# Recognition of a spider dihydrofolate reductase by a helical minibinder

The target was dihydrofolate reductase from Araneoidea, the enzyme that reduces dihydrofolate to tetrahydrofolate. Its site comprised helices and loops bearing both hydrophobic and basic side chains.

Target sequence: MQNSKMALHIIAAACENMGIGQKGQLPWRLKTEMAFFKEKTLTTQCEGKQNAVIMGRKTWFSMPEKYRPLPGRINIVLTTTQLDLKGPDYVTDSFEKAVEWLQSPSMKDKVDKIFVIGGEAVYKIAMDSDYHQIIYLTRIHKNFECDSFFPHVDPEKYSLTEPKDVPEGIQEENGIKYNYEVYIKNQKEE

Starting binder, 64 residues: MDRIEELDEELERLRNEIYQLLFMLYMAPPDDPDPEYRARLERRLDELWERYERIKEEREEAEQ

A model of the two together, with the target as the first chain:
Amino acid sequence: MQNSKMALHIIAAACENMGIGQKGQLPWRLKTEMAFFKEKTLTTQCEGKQNAVIMGRKTWFSMPEKYRPLPGRINIVLTTTQLDLKGPDYVTDSFEKAVEWLQSPSMKDKVDKIFVIGGEAVYKIAMDSDYHQIIYLTRIHKNFECDSFFPHVDPEKYSLTEPKDVPEGIQEENGIKYNYEVYIKNQKEE
Amino acid sequence: MDRIEELDEELERLRNEIYQLLFMLYMAPPDDPDPEYRARLERRLDELWERYERIKEEREEAEQ
């Protein structure tokens, strides 16, 4: 059951200034939005497979130690330092090597979807790639002080789609409104 | 200014602790939480959030 194309599933939540974090943690308390992340990254189409999650070193260390690696998912950490980091399923300084490893004979039958879960630098690397891309971007309708940001979603490169497989409309929790958006990277004519 | 720094430090500690609890409560596999343990964590989260809001108000008052 070989899929001839792999897509990157980029998942993030950003507030009005496109902020995604402050000092390695989320500035908001949105339980339902975090549950959405878990559900998306855990749900597979193929029995017996797991999704992969690609993250940077700061994101890895932002997670509680008890839940590193994220349970039920194949964990990959991108870092230019500490390439001998223990805990992840794979550690590399190259996004291309991470994807190549997931496509290797030992891994390709174990991996379903490939998610990119942050932070800022890893999002930029994934979005700059030529892979097919689906972006799940939660838009939080409030400004928060942040020190890391989600990259600009260029309307010439990405198209907003109808929210399929995500909740529709405005959500609200703790007085904060938000909605789910799905973007697909425009394909070059082939 | 020392007081404002103390309040800012406490706010940062609370944000981190709140995030850790949110992660544990809502990032864990759906099928495995012990209901009693989950209830204790939810209660702790509510207590931390209330404390966070109080310190945030105190910090705003200190600037005035």

Binding was never measured; all structures and outcomes were computed predictions. Each step modified the best design so far, called the parent.

## Step 1: p.Ala28Leu, p.Asp46Ser

Introduced into the binder, p.Ala28Leu and p.Asp46Ser severely compromised predicted affinity. Loop residue Ala28 had touched target Tyr67 and hydrogen-bonded through its backbone to target Lys38, while Asp46, in helix 2, had paired with target Arg29. The variant could not be placed reliably, leaving the cause unresolved.

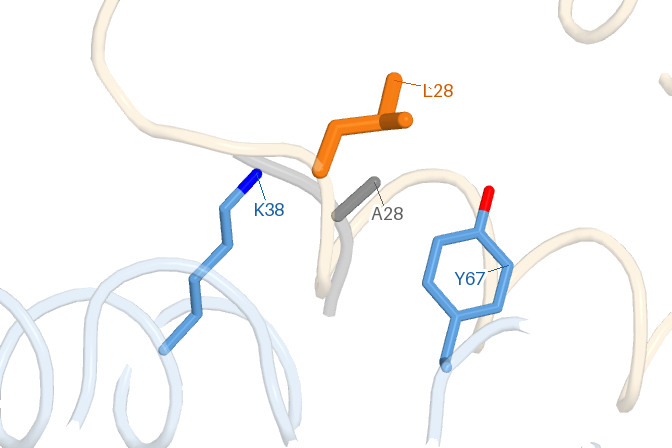
Replacement p.Ala28Leu beside target Lys38 and Tyr67, with the old side chain gray, the new orange and target residues blue. Dashes in these pictures mark polar contacts in a single prediction; the text goes by what most predictions agree on, which may be fewer bonds.

## Step 2: p.Met27Ala, p.Ala28Leu, p.Trp49Glu

This variant was expected to bind more weakly than the parent. Besides changing Ala28, it shortened the binder's Met27, which had lain against target Met34 and Phe37, and removed the indole resting on target Arg29. No dependable complex emerged to show which change mattered.

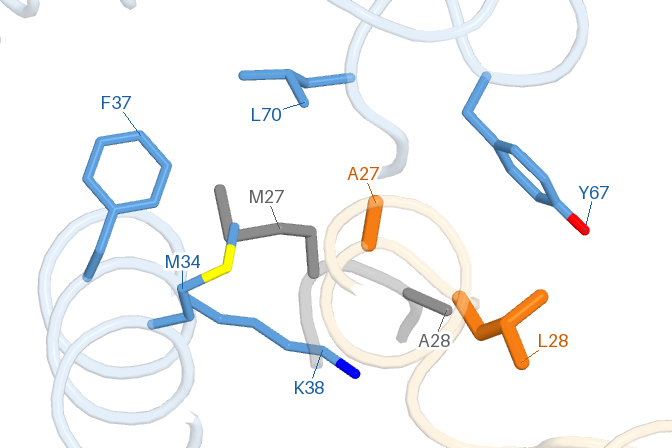
Replacements p.Met27Ala and p.Ala28Leu near target Met34, Phe37 and Tyr67.

## Step 3: p.Tyr19Gly, p.Gln20Glu, p.Glu42Arg

Model output for these replacements indicated impaired binding, with an uncertain orientation. Binder Tyr19 and Gln20 had touched target Gln25 and Pro64, respectively. Binder Glu42 had formed a salt bridge with target Lys31, so charge reversal may have contributed.

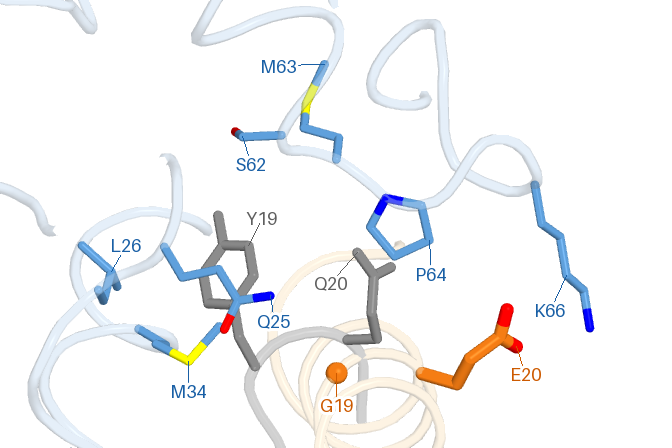
Replacements p.Tyr19Gly and p.Gln20Glu near target Gln25 and Pro64.

## Step 4: p.Arg15Phe, p.Tyr19Gly, p.Asp32Tyr

Under these replacements, the modelled interface became stronger, and all three were carried forward. In helix 1, Arg15 had only grazed target Gln25; Phe15 lay against target Pro27, Trp28 and Arg29, with a backbone hydrogen bond to the last. In the loop, Tyr32 reached target Tyr67 and Pro71, where aspartate had lacked a steady partner. The new rings plausibly outweighed the loss of Tyr19's packing, the loop's contacts with target Lys38 and the salt bridge from binder Asp46.

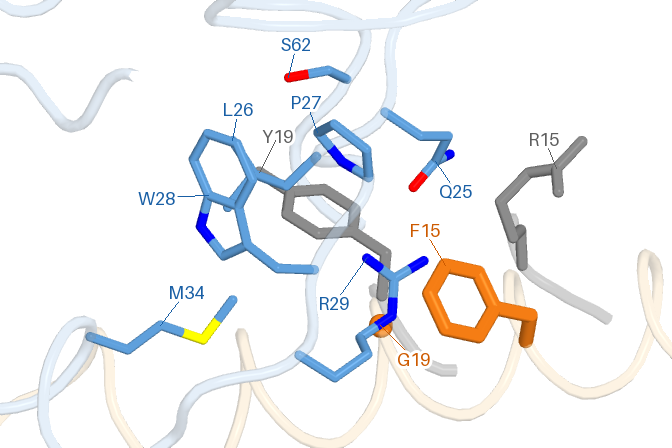
Replacements p.Arg15Phe and p.Tyr19Gly beside target Gln25, Pro27, Trp28 and Arg29.

## Step 5: p.Leu22Phe, p.Phe23Met, p.Tyr32Leu

The model suggested that this combination greatly hindered recognition. Binder Leu22 had contacted target Arg29 and Met34, and binder Phe23 had nestled among target Met63, Pro64, Tyr67 and Leu70. Losing the flat rings at 23 and 32 may have been costly, but no trustworthy geometry was obtained.

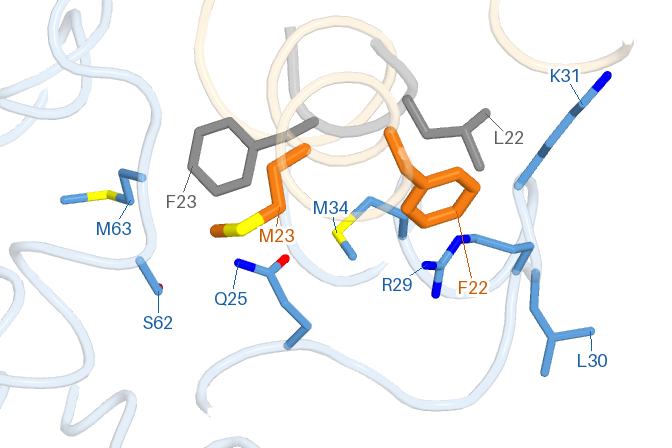
Replacements p.Phe23Met and p.Leu22Phe near target Arg29, Met34 and Met63.

## Step 6: p.Ile18Gln, p.Met24Phe, p.Ala28Trp

Introduced together, these replacements sharply reduced predicted affinity. Binder Ile18, which had leaned on target Arg29, became polar, while two residues touching target Tyr67 became bulky aromatics. Crowding was one possible explanation, although the binder's placement remained undefined.

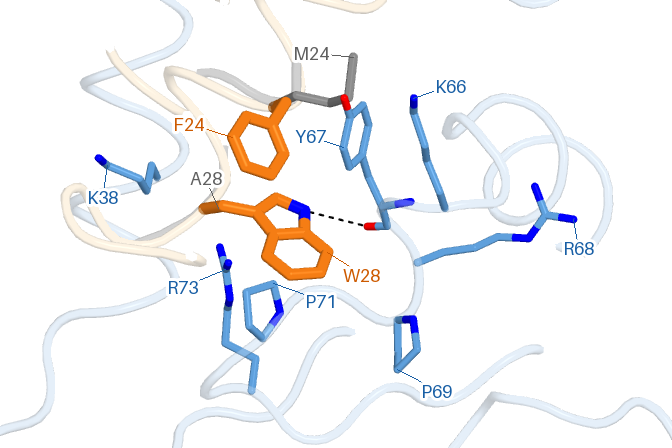
Replacements p.Ala28Trp and p.Met24Phe around target Tyr67 and Pro71.

## Step 7: p.Leu22Ile, p.Met24Val, p.Met27Ala

This variant was predicted to bind more strongly and became the parent. Ile22 kept leucine's contacts and added target Lys31. Val24 retained target Tyr67 but released Pro64; Ala27 released target Phe37 but retained Met34 and its backbone hydrogen bond to target Arg73. Binder Phe23 and Tyr26 gained target Met34 and Ala35, respectively, suggesting that compact side chains let their neighbours settle closer.

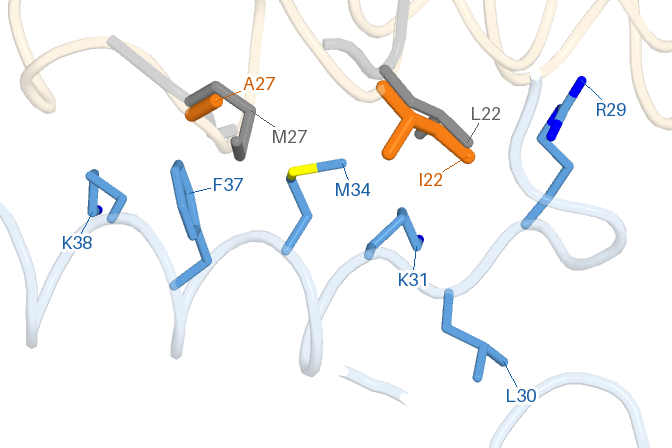
Replacements p.Met27Ala and p.Leu22Ile beside target Lys31, Met34 and Phe37.

## Step 8: p.Phe15Trp, p.Ile22Met, p.Ala27Met

For these replacements, the model returned impaired binding. Met22 added target Leu30 and Met27 regained target Phe37, but Trp15 lost target Pro27 and binder Tyr26 left target Ala35. Greater reach apparently did not mean a better fit.

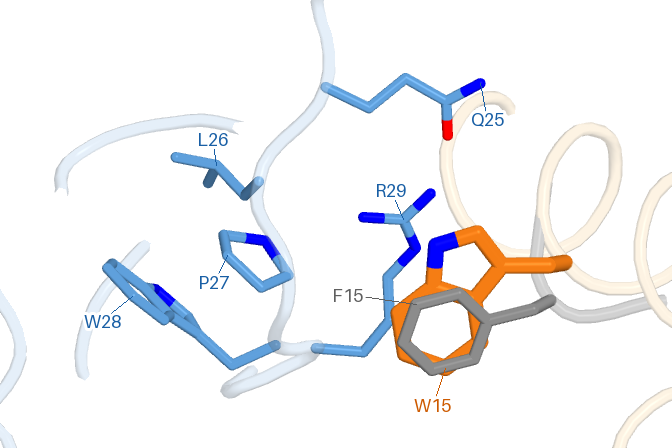
Replacement p.Phe15Trp beside target Pro27, Trp28 and Arg29.

## Step 9: p.Ala28Leu, p.Glu60Ala

Under this pair, the computed interface strengthened, and both were retained. Binder Ala28 had by now only skimmed target Lys38 and Arg73; leucine reached the rings of target Tyr67 and Pro71. Binder Pro33 also met Tyr67, although binder Phe23 lost it and target Met34. Position 60 had no stable contact before or after, making leucine the likelier contributor. Its different fate in steps 1 and 2 may have reflected the accompanying replacements or the earlier parent.

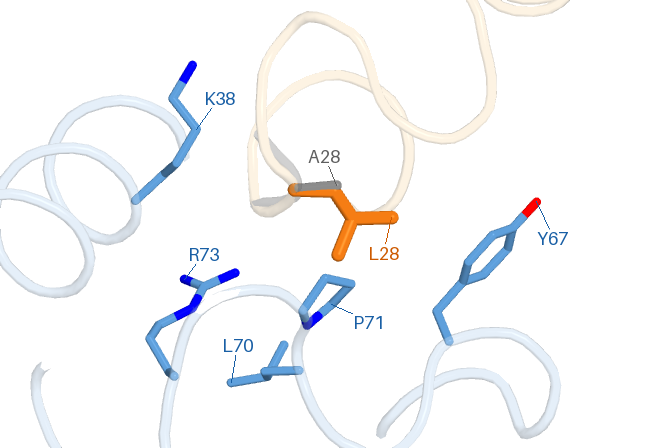
Replacement p.Ala28Leu near target Tyr67 and Pro71.

## Step 10: p.Pro30Asp, p.Tyr37Glu, p.Trp49Glu

The model suggested that these replacements enhanced recognition, and they were carried forward. Asp30, replacing an unengaged loop proline, formed a salt bridge with target Lys38. In helix 2, Glu49 traded tryptophan's contact with target Arg29 for a salt bridge with target Lys31, while position 37 stayed marginal. The carboxylates probably suited this basic edge of the site.

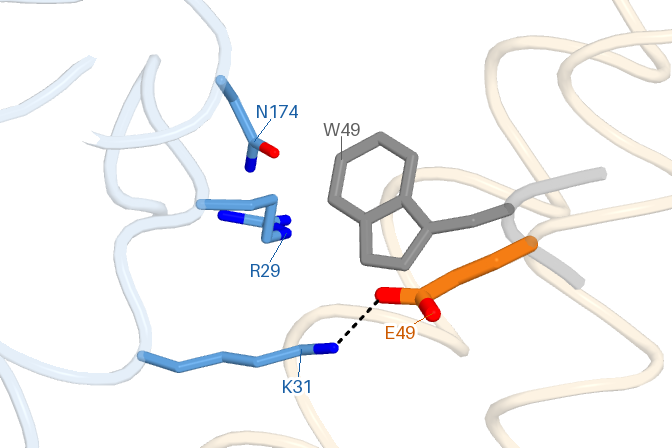
Replacement p.Trp49Glu near target Arg29 and Lys31.

## Step 11: p.Ile22Leu, p.Phe23Trp, p.Asp30Leu

Introduced into the binder, these replacements gave much poorer predicted affinity. Trp23 added target Met34, Phe37 and a hydrogen bond to Ser62. However, Leu22 kept only target Arg29, Leu30 forfeited the salt bridge, and binder Phe15 shifted from target Trp28 and Arg29 toward Gln22 and Gln25. The larger ring may have gained contacts at its neighbours' expense.

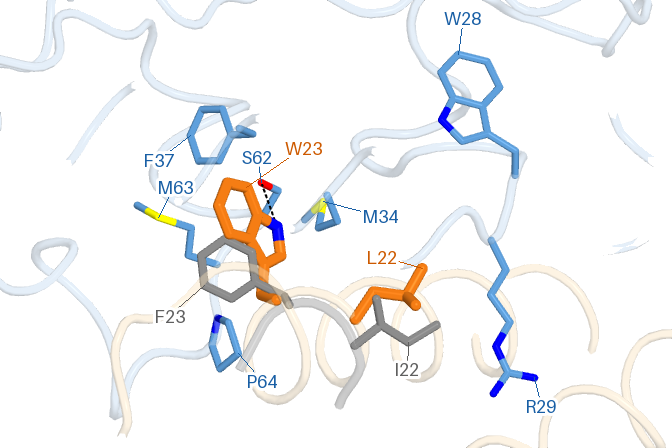
Replacements p.Phe23Trp and p.Ile22Leu among target Arg29, Met34, Phe37 and Ser62.

## Step 12: p.Asn16Arg, p.Val24Arg, p.Glu37Ile

This variant was expected to bind less well than the parent. Arg24 added a hydrogen bond to target Tyr67 but approached target Lys66, probably incurring repulsion. Arg16 loosened the contact with target Gln25, Ile37 found no partner, and the binder's loop lost some packing.

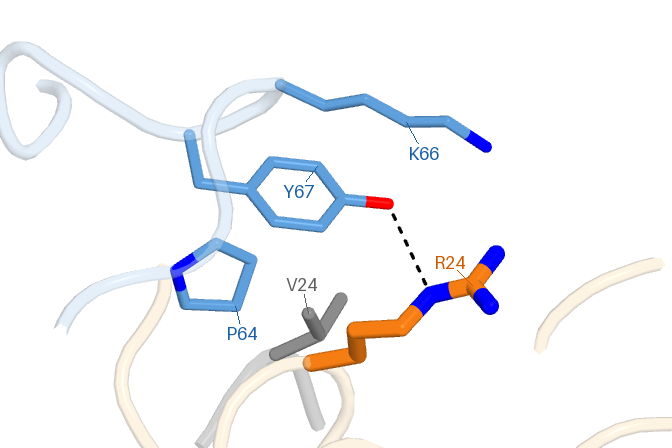
Replacement p.Val24Arg beside target Lys66 and Tyr67.

## Step 13: p.Asn16Gly, p.Phe23Leu, p.Glu49Val

Model output for this combination showed greatly impaired binding. Leu23 merely brushed the hydrophobic patch that phenylalanine had occupied, Gly16 scarcely reached target Gln25, and Val49 could not pair with target Lys31. Each loss could have contributed.

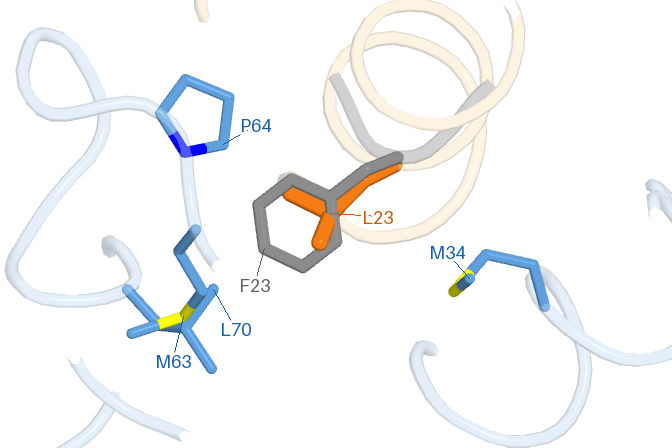
Replacement p.Phe23Leu near target Met63, Pro64 and Leu70.

## Step 14: p.Phe15Tyr, p.Asn16Gln, p.Glu37Phe

Under these replacements, the predicted interface became far weaker. Tyr15 abandoned target Pro27, Trp28 and Arg29 to hydrogen-bond with the backbone of target Gln22. Gln16 bonded to target Lys23 and Gln25, and the new phenylalanine met target Tyr67. Binder Ile22 and Phe23 each lost a partner, suggesting that the new bonds accompanied a poorer seating.

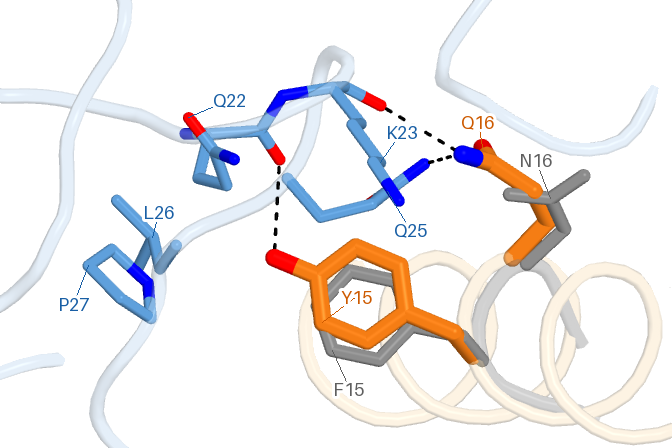
Replacements p.Phe15Tyr and p.Asn16Gln near target Gln22, Lys23 and Gln25, with the parent superimposed on the new pose.

## Step 15: p.Phe15Tyr, p.Tyr26Leu

The model suggested that this pair severely hindered recognition. Leu26 preserved tyrosine's contacts with target Lys31 and Met34, but Tyr15 again left phenylalanine's position, touching only target Gln25. The recurrence implicated the added hydroxyl, though it was never tested alone.

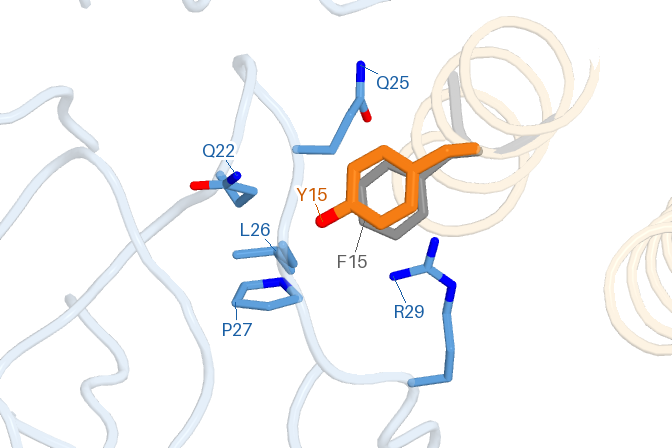
Replacement p.Phe15Tyr near target Gln25, Pro27 and Arg29, with the parent superimposed on the new pose.

## Step 16: p.Gln20Leu, p.Tyr26Trp, p.Ala27Asp

Once introduced, these replacements badly compromised predicted affinity. Leucine could not reproduce Gln20's hydrogen bond to the backbone of target Ser62, tryptophan enlarged the ring facing target Lys31, and aspartate put charge where alanine had met target Met34 and Phe37. Without a credible complex, these remained possible causes only.

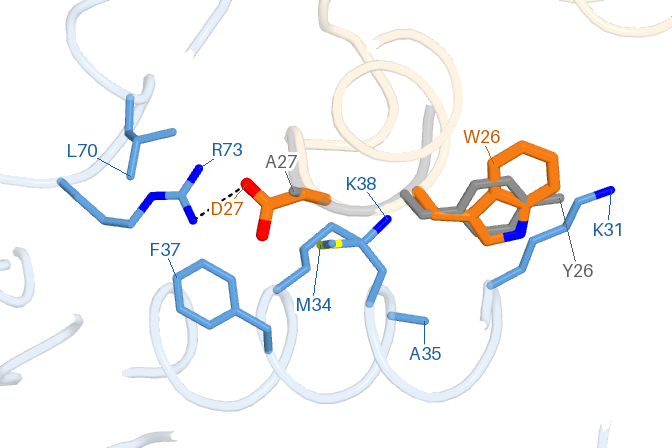
Replacements p.Ala27Asp and p.Tyr26Trp near target Lys31, Met34 and Phe37.

## Step 17: p.Val24Arg, p.Leu28Phe, p.Glu37Arg

This variant was predicted to bind more weakly than the parent. Arg24 and Phe28 kept their predecessors' partners and Arg37 engaged nothing steadily. Target Tyr67 gained binder Phe23 but lost binder Tyr32 and Pro33, so added bulk may have displaced the loop.

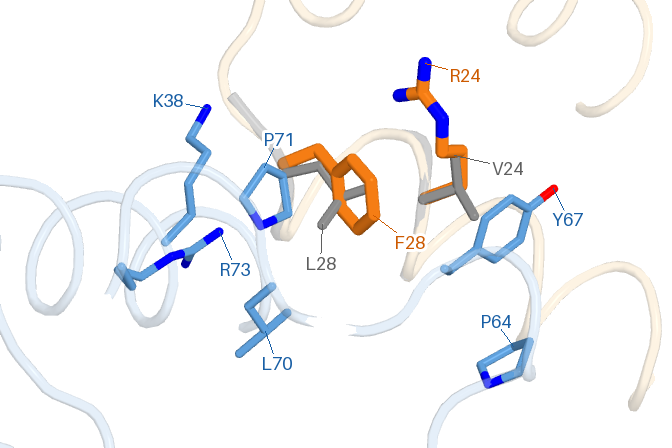
Replacements p.Leu28Phe and p.Val24Arg around target Tyr67 and Pro71.

## Step 18: p.Gln20Ile, p.Leu28Glu, p.Pro29Leu

For these replacements, the model indicated heavily impaired binding. Glu28 kept leucine's contacts, but Ile20 lost the hydrogen bond to target Ser62, and Leu29 relinquished proline's hold on target Leu42 and Pro71. Binder Tyr32 also disengaged, perhaps because the rigid proline had organized the loop.

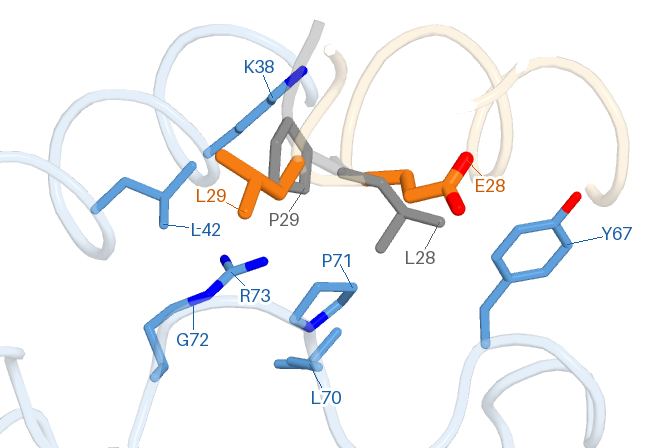
Replacements p.Leu28Glu and p.Pro29Leu near target Leu42, Tyr67 and Pro71.

## The resulting design

The best design was that of step 10, which combined the replacements of steps 4, 7, 9 and 10 and was predicted to bind far better than the start.

Final sequence: MDRIEELDEELERLFNEIGQLIFVLYALPDDYPDPEERARLERRLDELEERYERIKEERAEAEQ

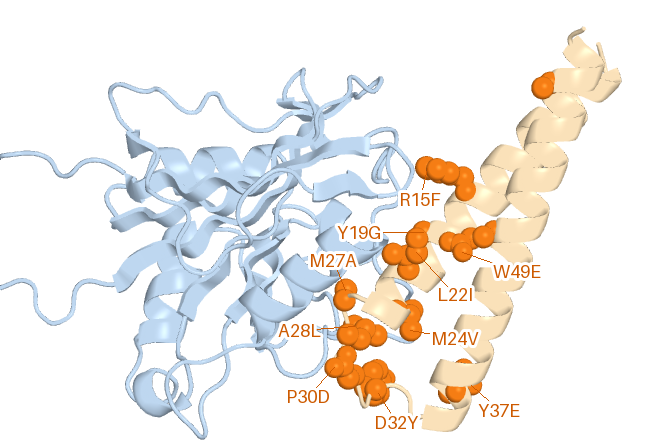
The final complex, with the target pale blue, the binder pale orange and side chains differing from the start as orange spheres.

## What the target wanted from a binder

The predictions favored phenylalanine at two positions in helix 1: position 15, against target Pro27, Trp28 and Arg29, and position 23, against target Met63, Pro64 and Leu70. Around these they favored compact hydrophobic residues at 22, 24 and 27, with binder Gln20 bonding to target Ser62 and binder Tyr26 covering target Lys31 and Met34. In the loop, Leu28, Pro29 and Tyr32 supplied nonpolar surface around target Tyr67 and Pro71. Acids at 30 and 49 complemented target Lys38 and Lys31.

The predictions disfavored tyrosine or tryptophan at 15, smaller or larger residues at 23, arginine at 24, charge at 27, and loss of Gln20, Pro29 or either salt bridge. Because replacements always came in groups, each of these preferences remained an inference.